Researcher: The target is a bacterial DNA-binding transcriptional regulator of the MarR family.

Target sequence: MFVIDFQKEQSAGHMTSRAARLFARVIERKLKLIGMAPGQLPVFYELANGAQLTQKALTVAAAVEQPTMAATLARMERDGLVSRQPDPSDGRSSLFGLTPAALQQSPLIKEAIHVSNREALAGFSAEEEHALLDMLSRIIANLDIKSTTPNPG

Starting minibinder: MSLRAILEILRKLKRKIKAAIRQGKEVPDELLDEVRKYVMKFIKQSQKEGDPELRKEIEEIIFEILEALSEQNQ

Co-folded model of the target and the binder:
Amino acid sequence: MFVIDFQKEQSAGHMTSRAARLFARVIERKLKLIGMAPGQLPVFYELANGAQLTQKALTVAAAVEQPTMAATLARMERDGLVSRQPDPSDGRSSLFGLTPAALQQSPLIKEAIHVSNREALAGFSAEEEHALLDMLSRIIANLDIKSTTPNPG
Amino acid sequence: MSLRAILEILRKLKRKIKAAIRQGKEVPDELLDEVRKYVMKFIKQSQKEGDPELRKEIEEIIFEILEALSEQNQ
């Protein structure tokens, strides 16, 4: 007789997926108060340090579908949060960057992220937080073989 | 609408939210909708006004609201 035991709490894939869904709910509640849609947060992450990226690069970095990123960028451009300029290395594409108005929102965005993380990691020691982030980074490195930079790991 | 008017409204909204939380009540959706409305007005108006002290005061109120809502779930 063959018995299939899923033992879902012993599955890294199950546990990270569940954690991500619960994190998404917490972050969405905070972002709503500051007028952000959850899909816009990955764009802020990728462009926050003054980076200018094509839509293709943003799609890859955020691990979303291209039509979803196109719609997100169109809305953000309409709302004055991103601007585009011609890519000097490829005239067929545009580079997106955060506007000064979006950069002014960074303190609100950082606080929404901060309180969400504090809620999720309540009771963790600093060592536990570092270990968690290190292990998550190693998982991402193992799964992201299309990364533009080698993982140091 | 001026940044000072926005500040006073957000202070009032913060007090209502904290009072509801202290009483163990759900924060009403319409109260959260008002916070979002005035945060959006703040974002738009702060592009026009250059008073950094007033802007910082408003940000601190928004931070307190976010923190209060986060603590409610603990």
């Amino acid at each position: 007789m063959f018995v299939i035991d899923f033992q879902k709490e012993q599955s890294a894939g199950h546990m990270t997926s569940r954690a991500a869904r619960l994190f998404a709910r917490v972050i969405e509640r905070k972002l709503k108060l500051i007028g952000m849609a959850p899909g816009q947060l990955p764009v802020f992450y990728e462009l926050a340090n003054g980076a200018q990226l094509t839509q293709k690069a943003l799609t890859v970095a955020a691990a979303v579908e291209q039509p979803t990123m196109a719609a997100t960028l169109a809305r953000m451009e309409r709302d004055g949060l991103v601007s585009r300029q011609p890519d000097p290395s490829d005239g067929r594409s545009s580079l997106f960057g955060l506007t000064p108005a979006a950069l002014q929102q960074s303190p609100l965005i950082k606080e929404a992220i901060h309180v969400s993380n504090r809620e999720a990691l309540a009771g963790f020691s600093a060592e536990e937080e570092h270990a968690l982030l290190d292990m998550l980074s190693r998982i991402i490195a193992n799964l992201d073989i299309k990364s533009t930079t080698p993982n140091p790991g | 609408m001026s940044l000072r008017a926005i500040l006073e409204i957000l202070r009032k909204l913060k007090r209502k939210i904290k009072a509801a939380i202290r009483q163990g009540k759900e924060v009403p959706d319409e109260l959260l909708d008002e916070v979002r409305k005035y945060v959006m007005k703040f974002i738009k108006q702060s592009q026009k006004e250059g008073d950094p002290e007033l802007r910082k005061e408003i940000e601190e109120i928004i931070f307190e609201i976010l923190e209060a809502l986060s603590e409610q779930n603990q």

Modeller: The structures and binding effects here, however plausible, are computed rather than measured.

Researcher: In the binder's second helix, Leu32 rests against the target's Leu33. What's the verdict on L32F?

Modeller: Favourable: predicted binding improves, and this becomes the running best. Phe32 keeps that contact and also reaches the target's Arg29 and Lys32, probably because a broad ring can lie along their hydrocarbon stems.

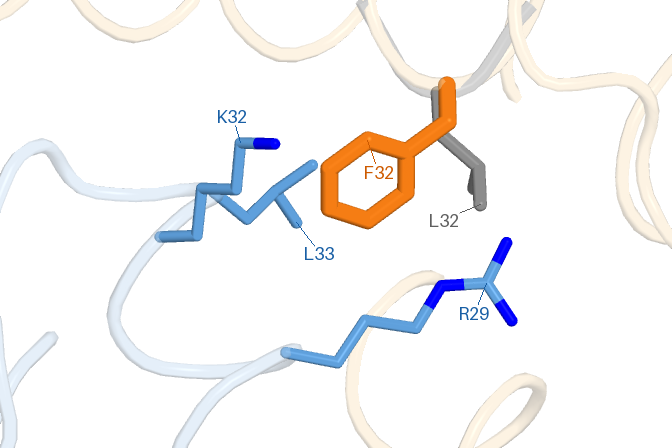
L32F beside the target's Arg29, Lys32 and Leu33, with the old side chain gray, the new one orange and target residues blue. Only one of the repeated predictions is pictured each time, with dashes for its possible hydrogen bonds; only those that persist from model to model count as bonds in the text.

Researcher: Leu66, in the binder's third helix, touches the target's Lys30, Leu33, Glu111 and Ala112. True or false: with L66A, the binder no longer binds as well as the running best.

Modeller: True, predicted binding is far weaker, and no reliable bound arrangement emerges. Alanine probably leaves a hollow where leucine bridged the target's helices.

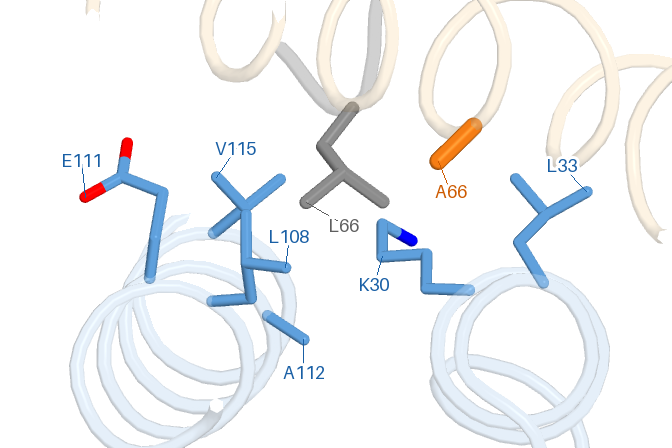
L66A amid target residues including Lys30, Leu33, Glu111 and Ala112.

Researcher: The binder's Ser70 sits against the target's Val115 and hydrogen-bonds to its backbone and to Glu119. Tell me what S70W does to affinity.

Modeller: Lowers it sharply in the prediction, leaving the binder's placement uncertain. Tryptophan likely overcrowds a spot suited to a small hydroxyl.

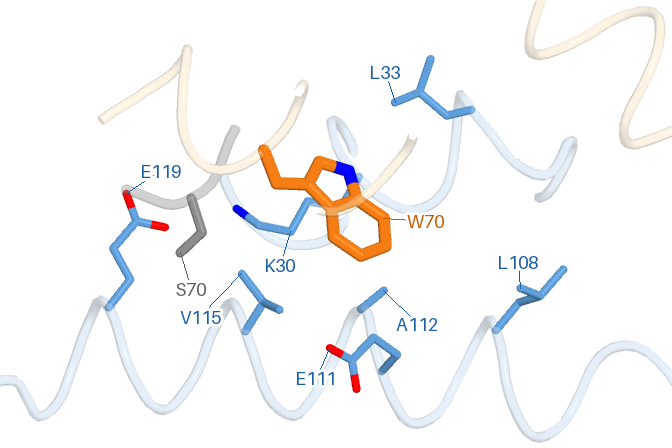
S70W with target residues including Val115 and Glu119.

Researcher: On the second helix, the binder's Ile43 meets the target's Ile34, Gln105 and Leu108. What's the verdict on I43L?

Modeller: Neutral. Predicted binding is about the same, so isoleucine stays. Leu43 retains only the Gln105 contact, and the contacts don't explain why that costs so little.

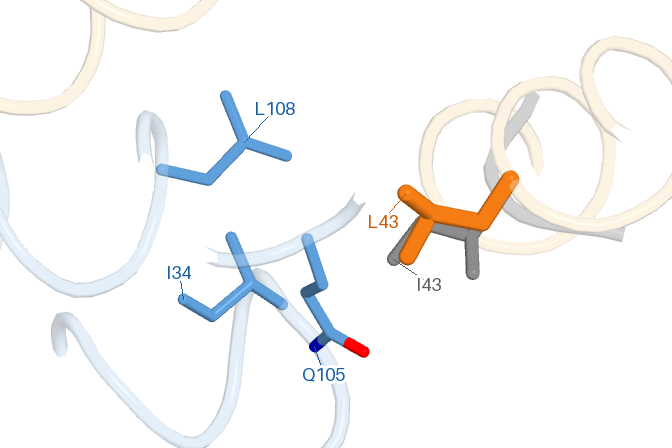
I43L with the target's Ile34, Gln105 and Leu108.

Researcher: A turn along, the binder's Gln47 touches the target's Ala101. True or false: Q47L binds less well than the running best.

Modeller: False; it's predicted to bind about as well, and isn't kept. Leu47 adds the target's Pro100 and Gln104, but perhaps these peripheral contacts bury too little to matter.

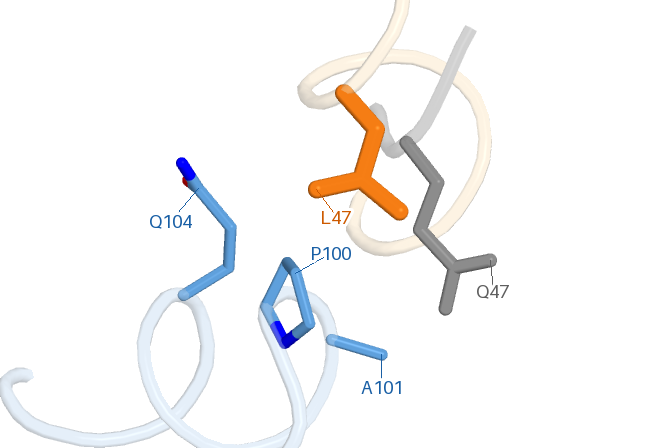
Q47L with the target's Pro100, Ala101 and Gln104.

Researcher: Val27, in a binder loop, just grazes the target's Arg29. Tell me what V27Y does to affinity.

Modeller: Lowers the computed affinity. Tyrosine gets no better hold on Arg29, while the binder's distant Glu67 and Ser70 stop nestling against the target's Val115. The binder may shift, though the local contacts don't show why.

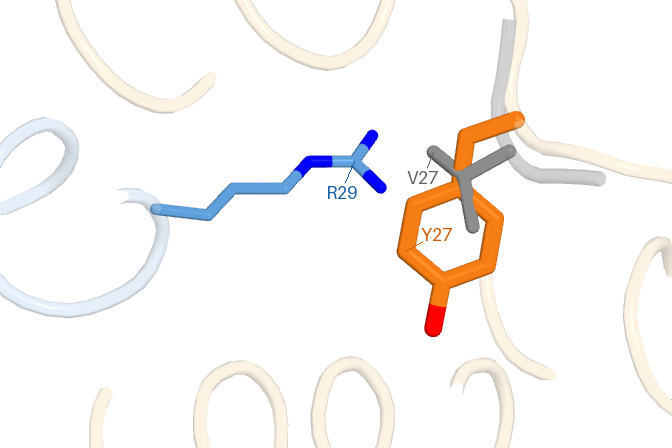
V27Y near the target's Arg29.

Researcher: Back to the binder's Ser70, hydrogen-bonded to the target's Val115 backbone and Glu119. What's the verdict on S70R?

Modeller: Unfavourable, with weaker predicted binding. Arg70 touches both residues but loses the hydrogen bonds, and brings positive charge near the target's Arg118. The binder's Glu67 also leaves Val115. As with tryptophan, a large side chain seems a poor substitute for serine.

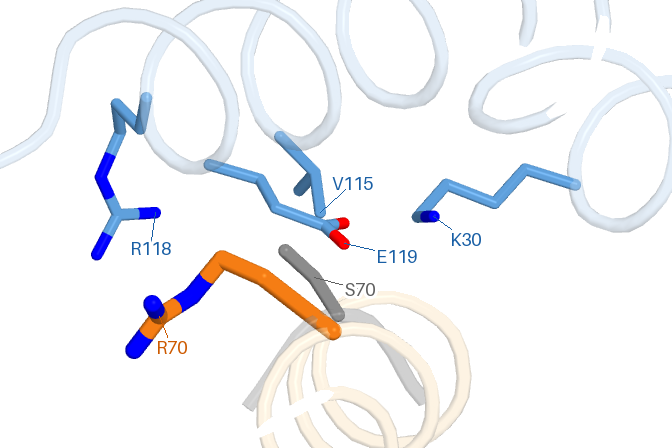
S70R with the target's Lys30, Val115, Arg118 and Glu119.

Researcher: The binder's Ile43 still lies against the target's Ile34, Gln105 and Leu108. True or false: I43V weakens binding.

Modeller: True, the mutant is predicted to bind less well. Val43 reaches only Gln105, and the binder's Glu67 loses the target's Val115. Leucine shed the same local contacts harmlessly, so valine's smaller volume may be the difference.

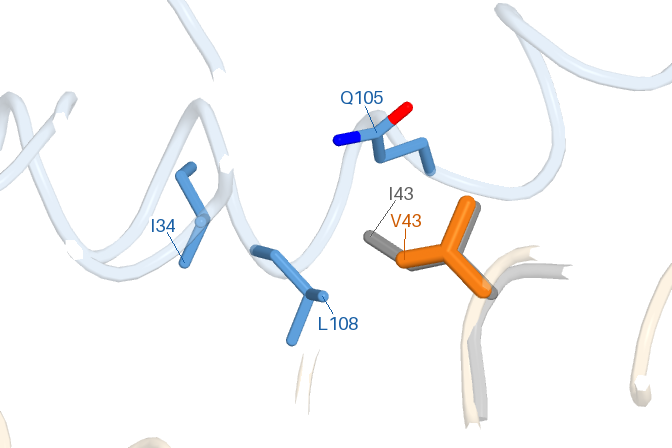
I43V with the target's Ile34, Gln105 and Leu108.

Researcher: Tell me what L66E does to affinity, given the binder's Leu66 sits among the target's Lys30, Leu33, Glu111 and Ala112.

Modeller: Lowers it greatly in the prediction, with no dependable docking. Glutamate would probably bury a negative charge against nonpolar surface, close to the like-charged Glu111.

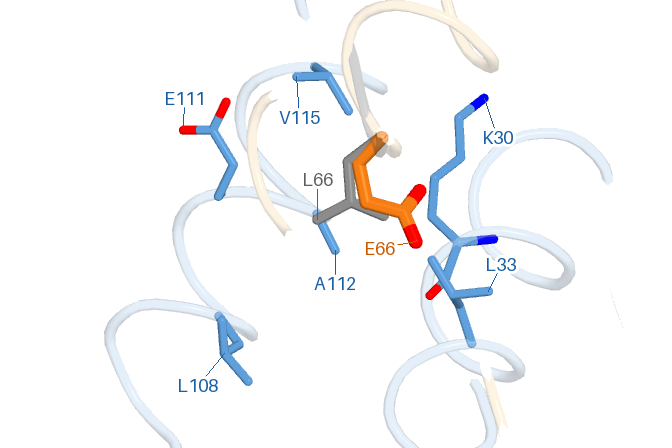
L66E overlaid on the earlier design's pose, with target residues including Lys30, Leu33 and Glu111.

Researcher: Glu71, on the binder's third helix, has no lasting contact with the target. What's the verdict on E71Q?

Modeller: Neutral. Modelled binding is essentially unchanged, so glutamate stays. Gln71 doesn't engage the target either, which is presumably why the charge matters little.

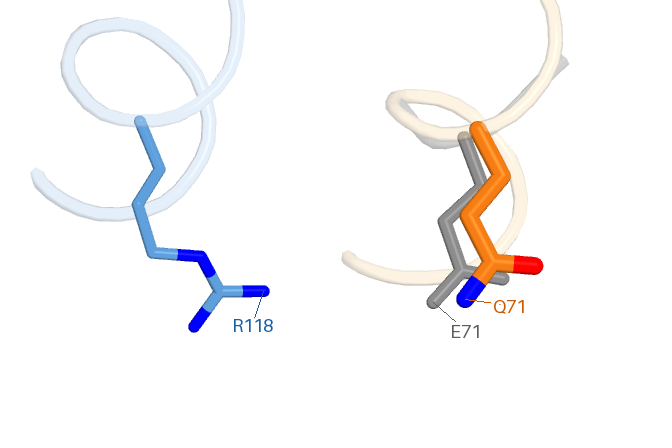
E71Q with the target's Arg118.

Researcher: Val39, on the binder's second helix, touches the target's Ile34. True or false: V39Y binds less well than the running best.

Modeller: True, according to the prediction. Tyr39 keeps Ile34, reaches the target's Leu108 and hydrogen-bonds to its Gln105, and the binder's Asp33 gains a salt bridge to the target's Lys32. But the binder's Ile43 loses Gln105 and Leu108, and its Glu67 loses Val115. The ring seems to displace a neighbour, so new contacts needn't mean a net gain.

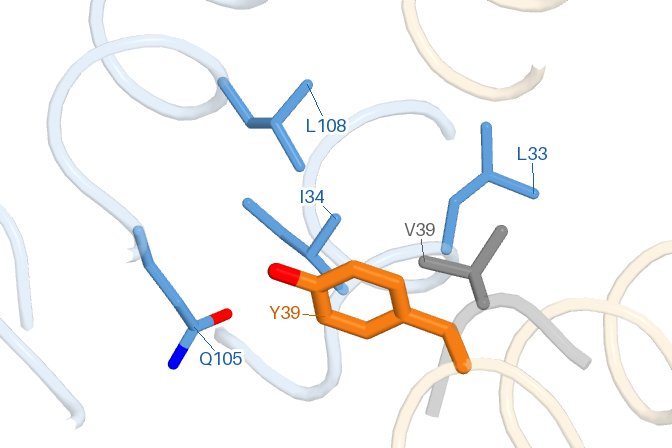
V39Y with the target's Leu33, Ile34, Gln105 and Leu108.

Researcher: Phe63, on the binder's third helix, covers the target's Pro107, Leu108 and Glu111. Tell me what F63H does to affinity.

Modeller: Lowers predicted affinity a great deal. His63 hydrogen-bonds to Glu111 but abandons Pro107 and Leu108, and the binder's Glu67 comes off the target's Val115. A polar bond apparently can't replace that nonpolar cover.

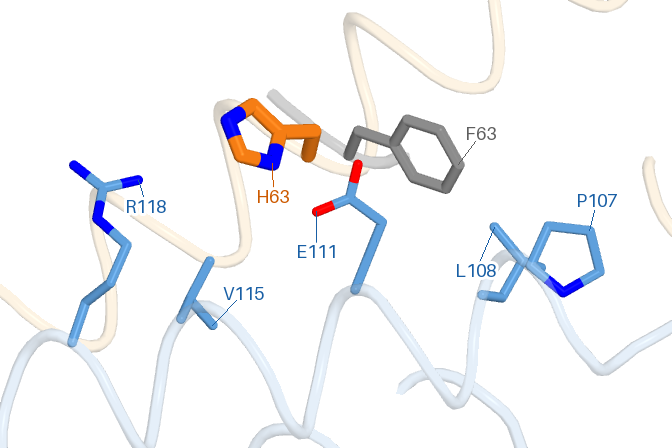
F63H with target residues including Pro107, Leu108 and Glu111.

Researcher: And what's the verdict on F63W, replacing that same ring against the target's Pro107, Leu108 and Glu111?

Modeller: Very unfavourable, with far weaker predicted binding. Trp63 touches only Glu111, and the binder's Glu67 again loses the target's Val115. Aromatic character evidently isn't enough; phenylalanine's size and shape seem to matter.

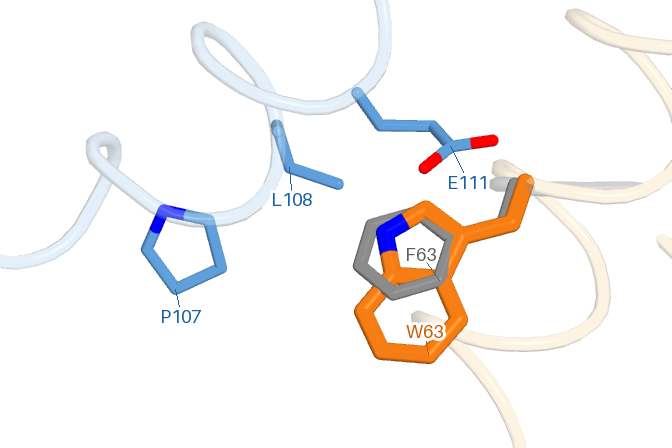
F63W with the target's Pro107, Leu108 and Glu111.

Researcher: Next door, the binder's Ile62 contacts the target's Leu108. True or false: I62N weakens binding.

Modeller: True, and by a wide predicted margin, with no convincing bound position. Asparagine likely puts an unsatisfied polar group against leucine, and may also destabilize the binder's helix.

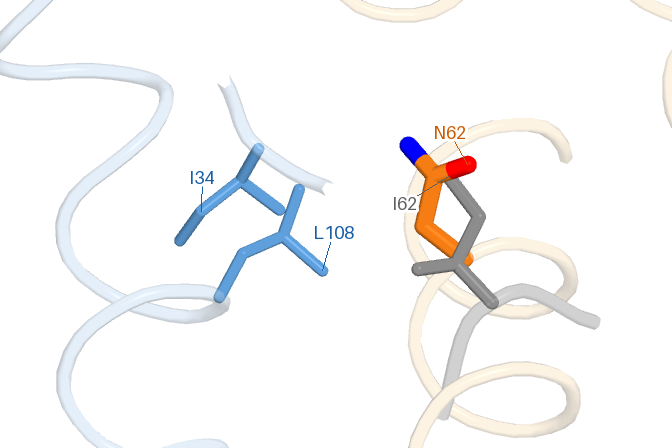
I62N with the target's Ile34 and Leu108.

Researcher: The binder's Phe32 spans the target's Arg29, Lys32 and Leu33. Tell me what F32M does to affinity.

Modeller: Lowers it in the prediction, so phenylalanine stays. Met32 touches only Leu33, and the binder's Gln47, Glu59 and Leu66 lose contacts too. Like leucine, methionine probably lacks the breadth to cover this patch.

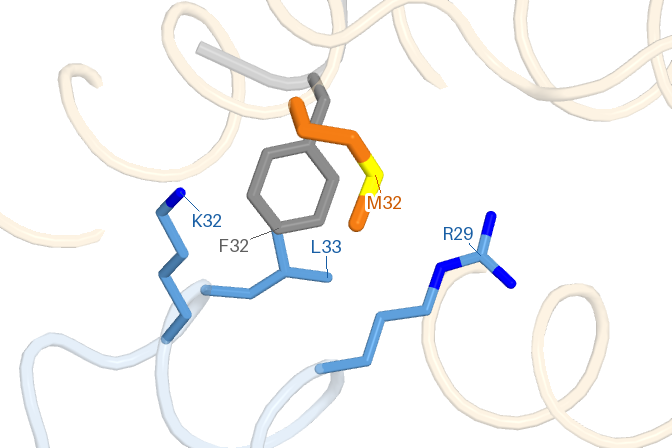
F32M with the target's Arg29, Lys32 and Leu33.

Researcher: Arg36, in the binder's second helix, leans on the target's Lys32 and Leu33 and hydrogen-bonds to the Lys32 backbone. What's the verdict on R36P?

Modeller: Unfavourable: predicted binding weakens. Pro36 keeps only Leu33. Other contacts reshuffle, with the binder's Ile43 trading the target's Leu108 for Ala101, for example. Proline can't donate that hydrogen bond and probably distorts the helix.

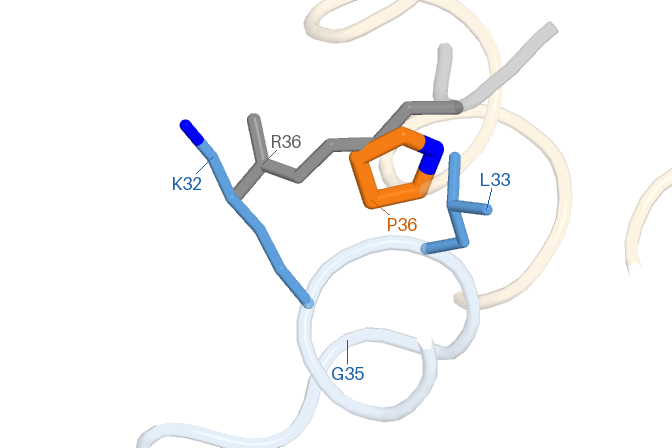
R36P with the target's Lys32, Leu33 and Gly35.

Researcher: Again the binder's Leu66, among the target's Lys30, Leu33, Glu111 and Ala112. True or false: L66Y binds less well than the running best.

Modeller: False; it's predicted to bind better and becomes the running best, retaining L32F. Tyr66 keeps those contacts, hydrogen-bonds to the target's Leu108 backbone and reaches its Val115, which the binder's Ser70 stops pressing against. Unlike alanine or glutamate, tyrosine seems to fill the site with nonpolar bulk while satisfying its polar tip.

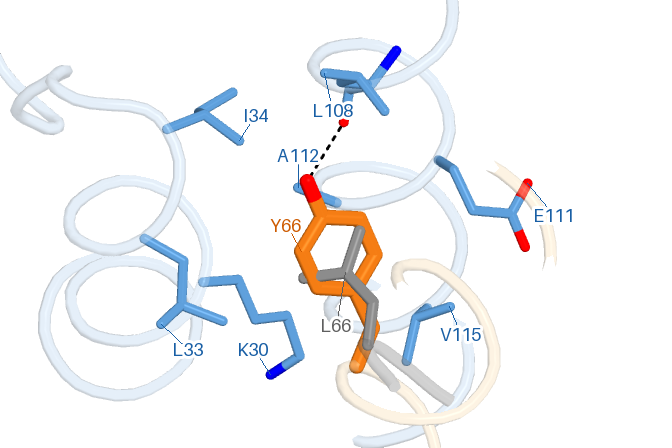
L66Y amid target residues including Lys30, Leu33, Leu108 and Val115.

Researcher: In that design, the binder's Ile43 touches the target's Ile34, Gln105 and Leu108. Tell me what I43F does to affinity.

Modeller: Raises predicted affinity, so the edit is kept. Phe43 has the same partners, but may fill the space more completely, consistent with valine faring worse and leucine about equally. The binder's Arg36 also moves from the target's Lys32 to Gly35, possibly easing charge repulsion.

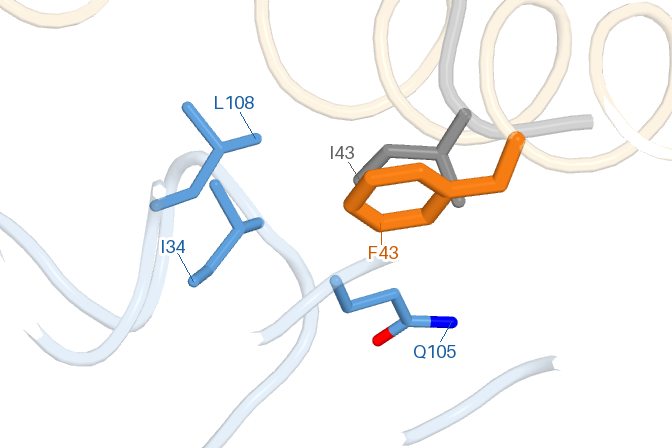
I43F with the target's Ile34, Gln105 and Leu108.

Researcher: Which design is best overall?

Modeller: L32F+I43F+L66Y, predicted to bind far better than the start, with a confidently modelled interface.

Final sequence: MSLRAILEILRKLKRKIKAAIRQGKEVPDELFDEVRKYVMKFFKQSQKEGDPELRKEIEEIIFEIYEALSEQNQ

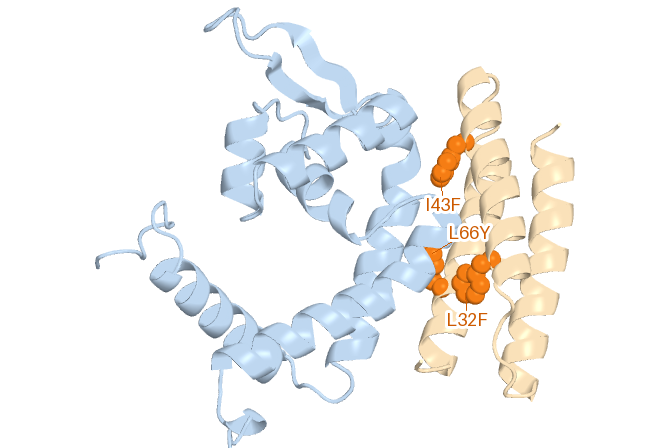
The final complex, with the target pale blue, the binder pale orange and side chains that differ from the start as orange spheres.

Researcher: What does this target want from a binder?

Modeller: The predictions favour well-fitted nonpolar side chains from the binder's second and third helices, covering the target's Leu33, Ile34 and Leu108. That means phenylalanine at binder positions 32, 43 and 63, isoleucine at 62, and tyrosine at 66, where it can bond to the target's backbone. They also favour keeping the binder's Val39 compact, its Arg36 in place, and its Ser70 small and hydrogen-bonded to the target's Glu119. The edits tried at binder positions 47 and 71 make little difference.

They argue against shrinking 43 or 66, putting charge at 66 or a polar residue at 62, swapping the ring at 63, placing proline at 36, and adding bulk at 27, 39 or 70. A larger side chain seems to help only where it fits without displacing its neighbours.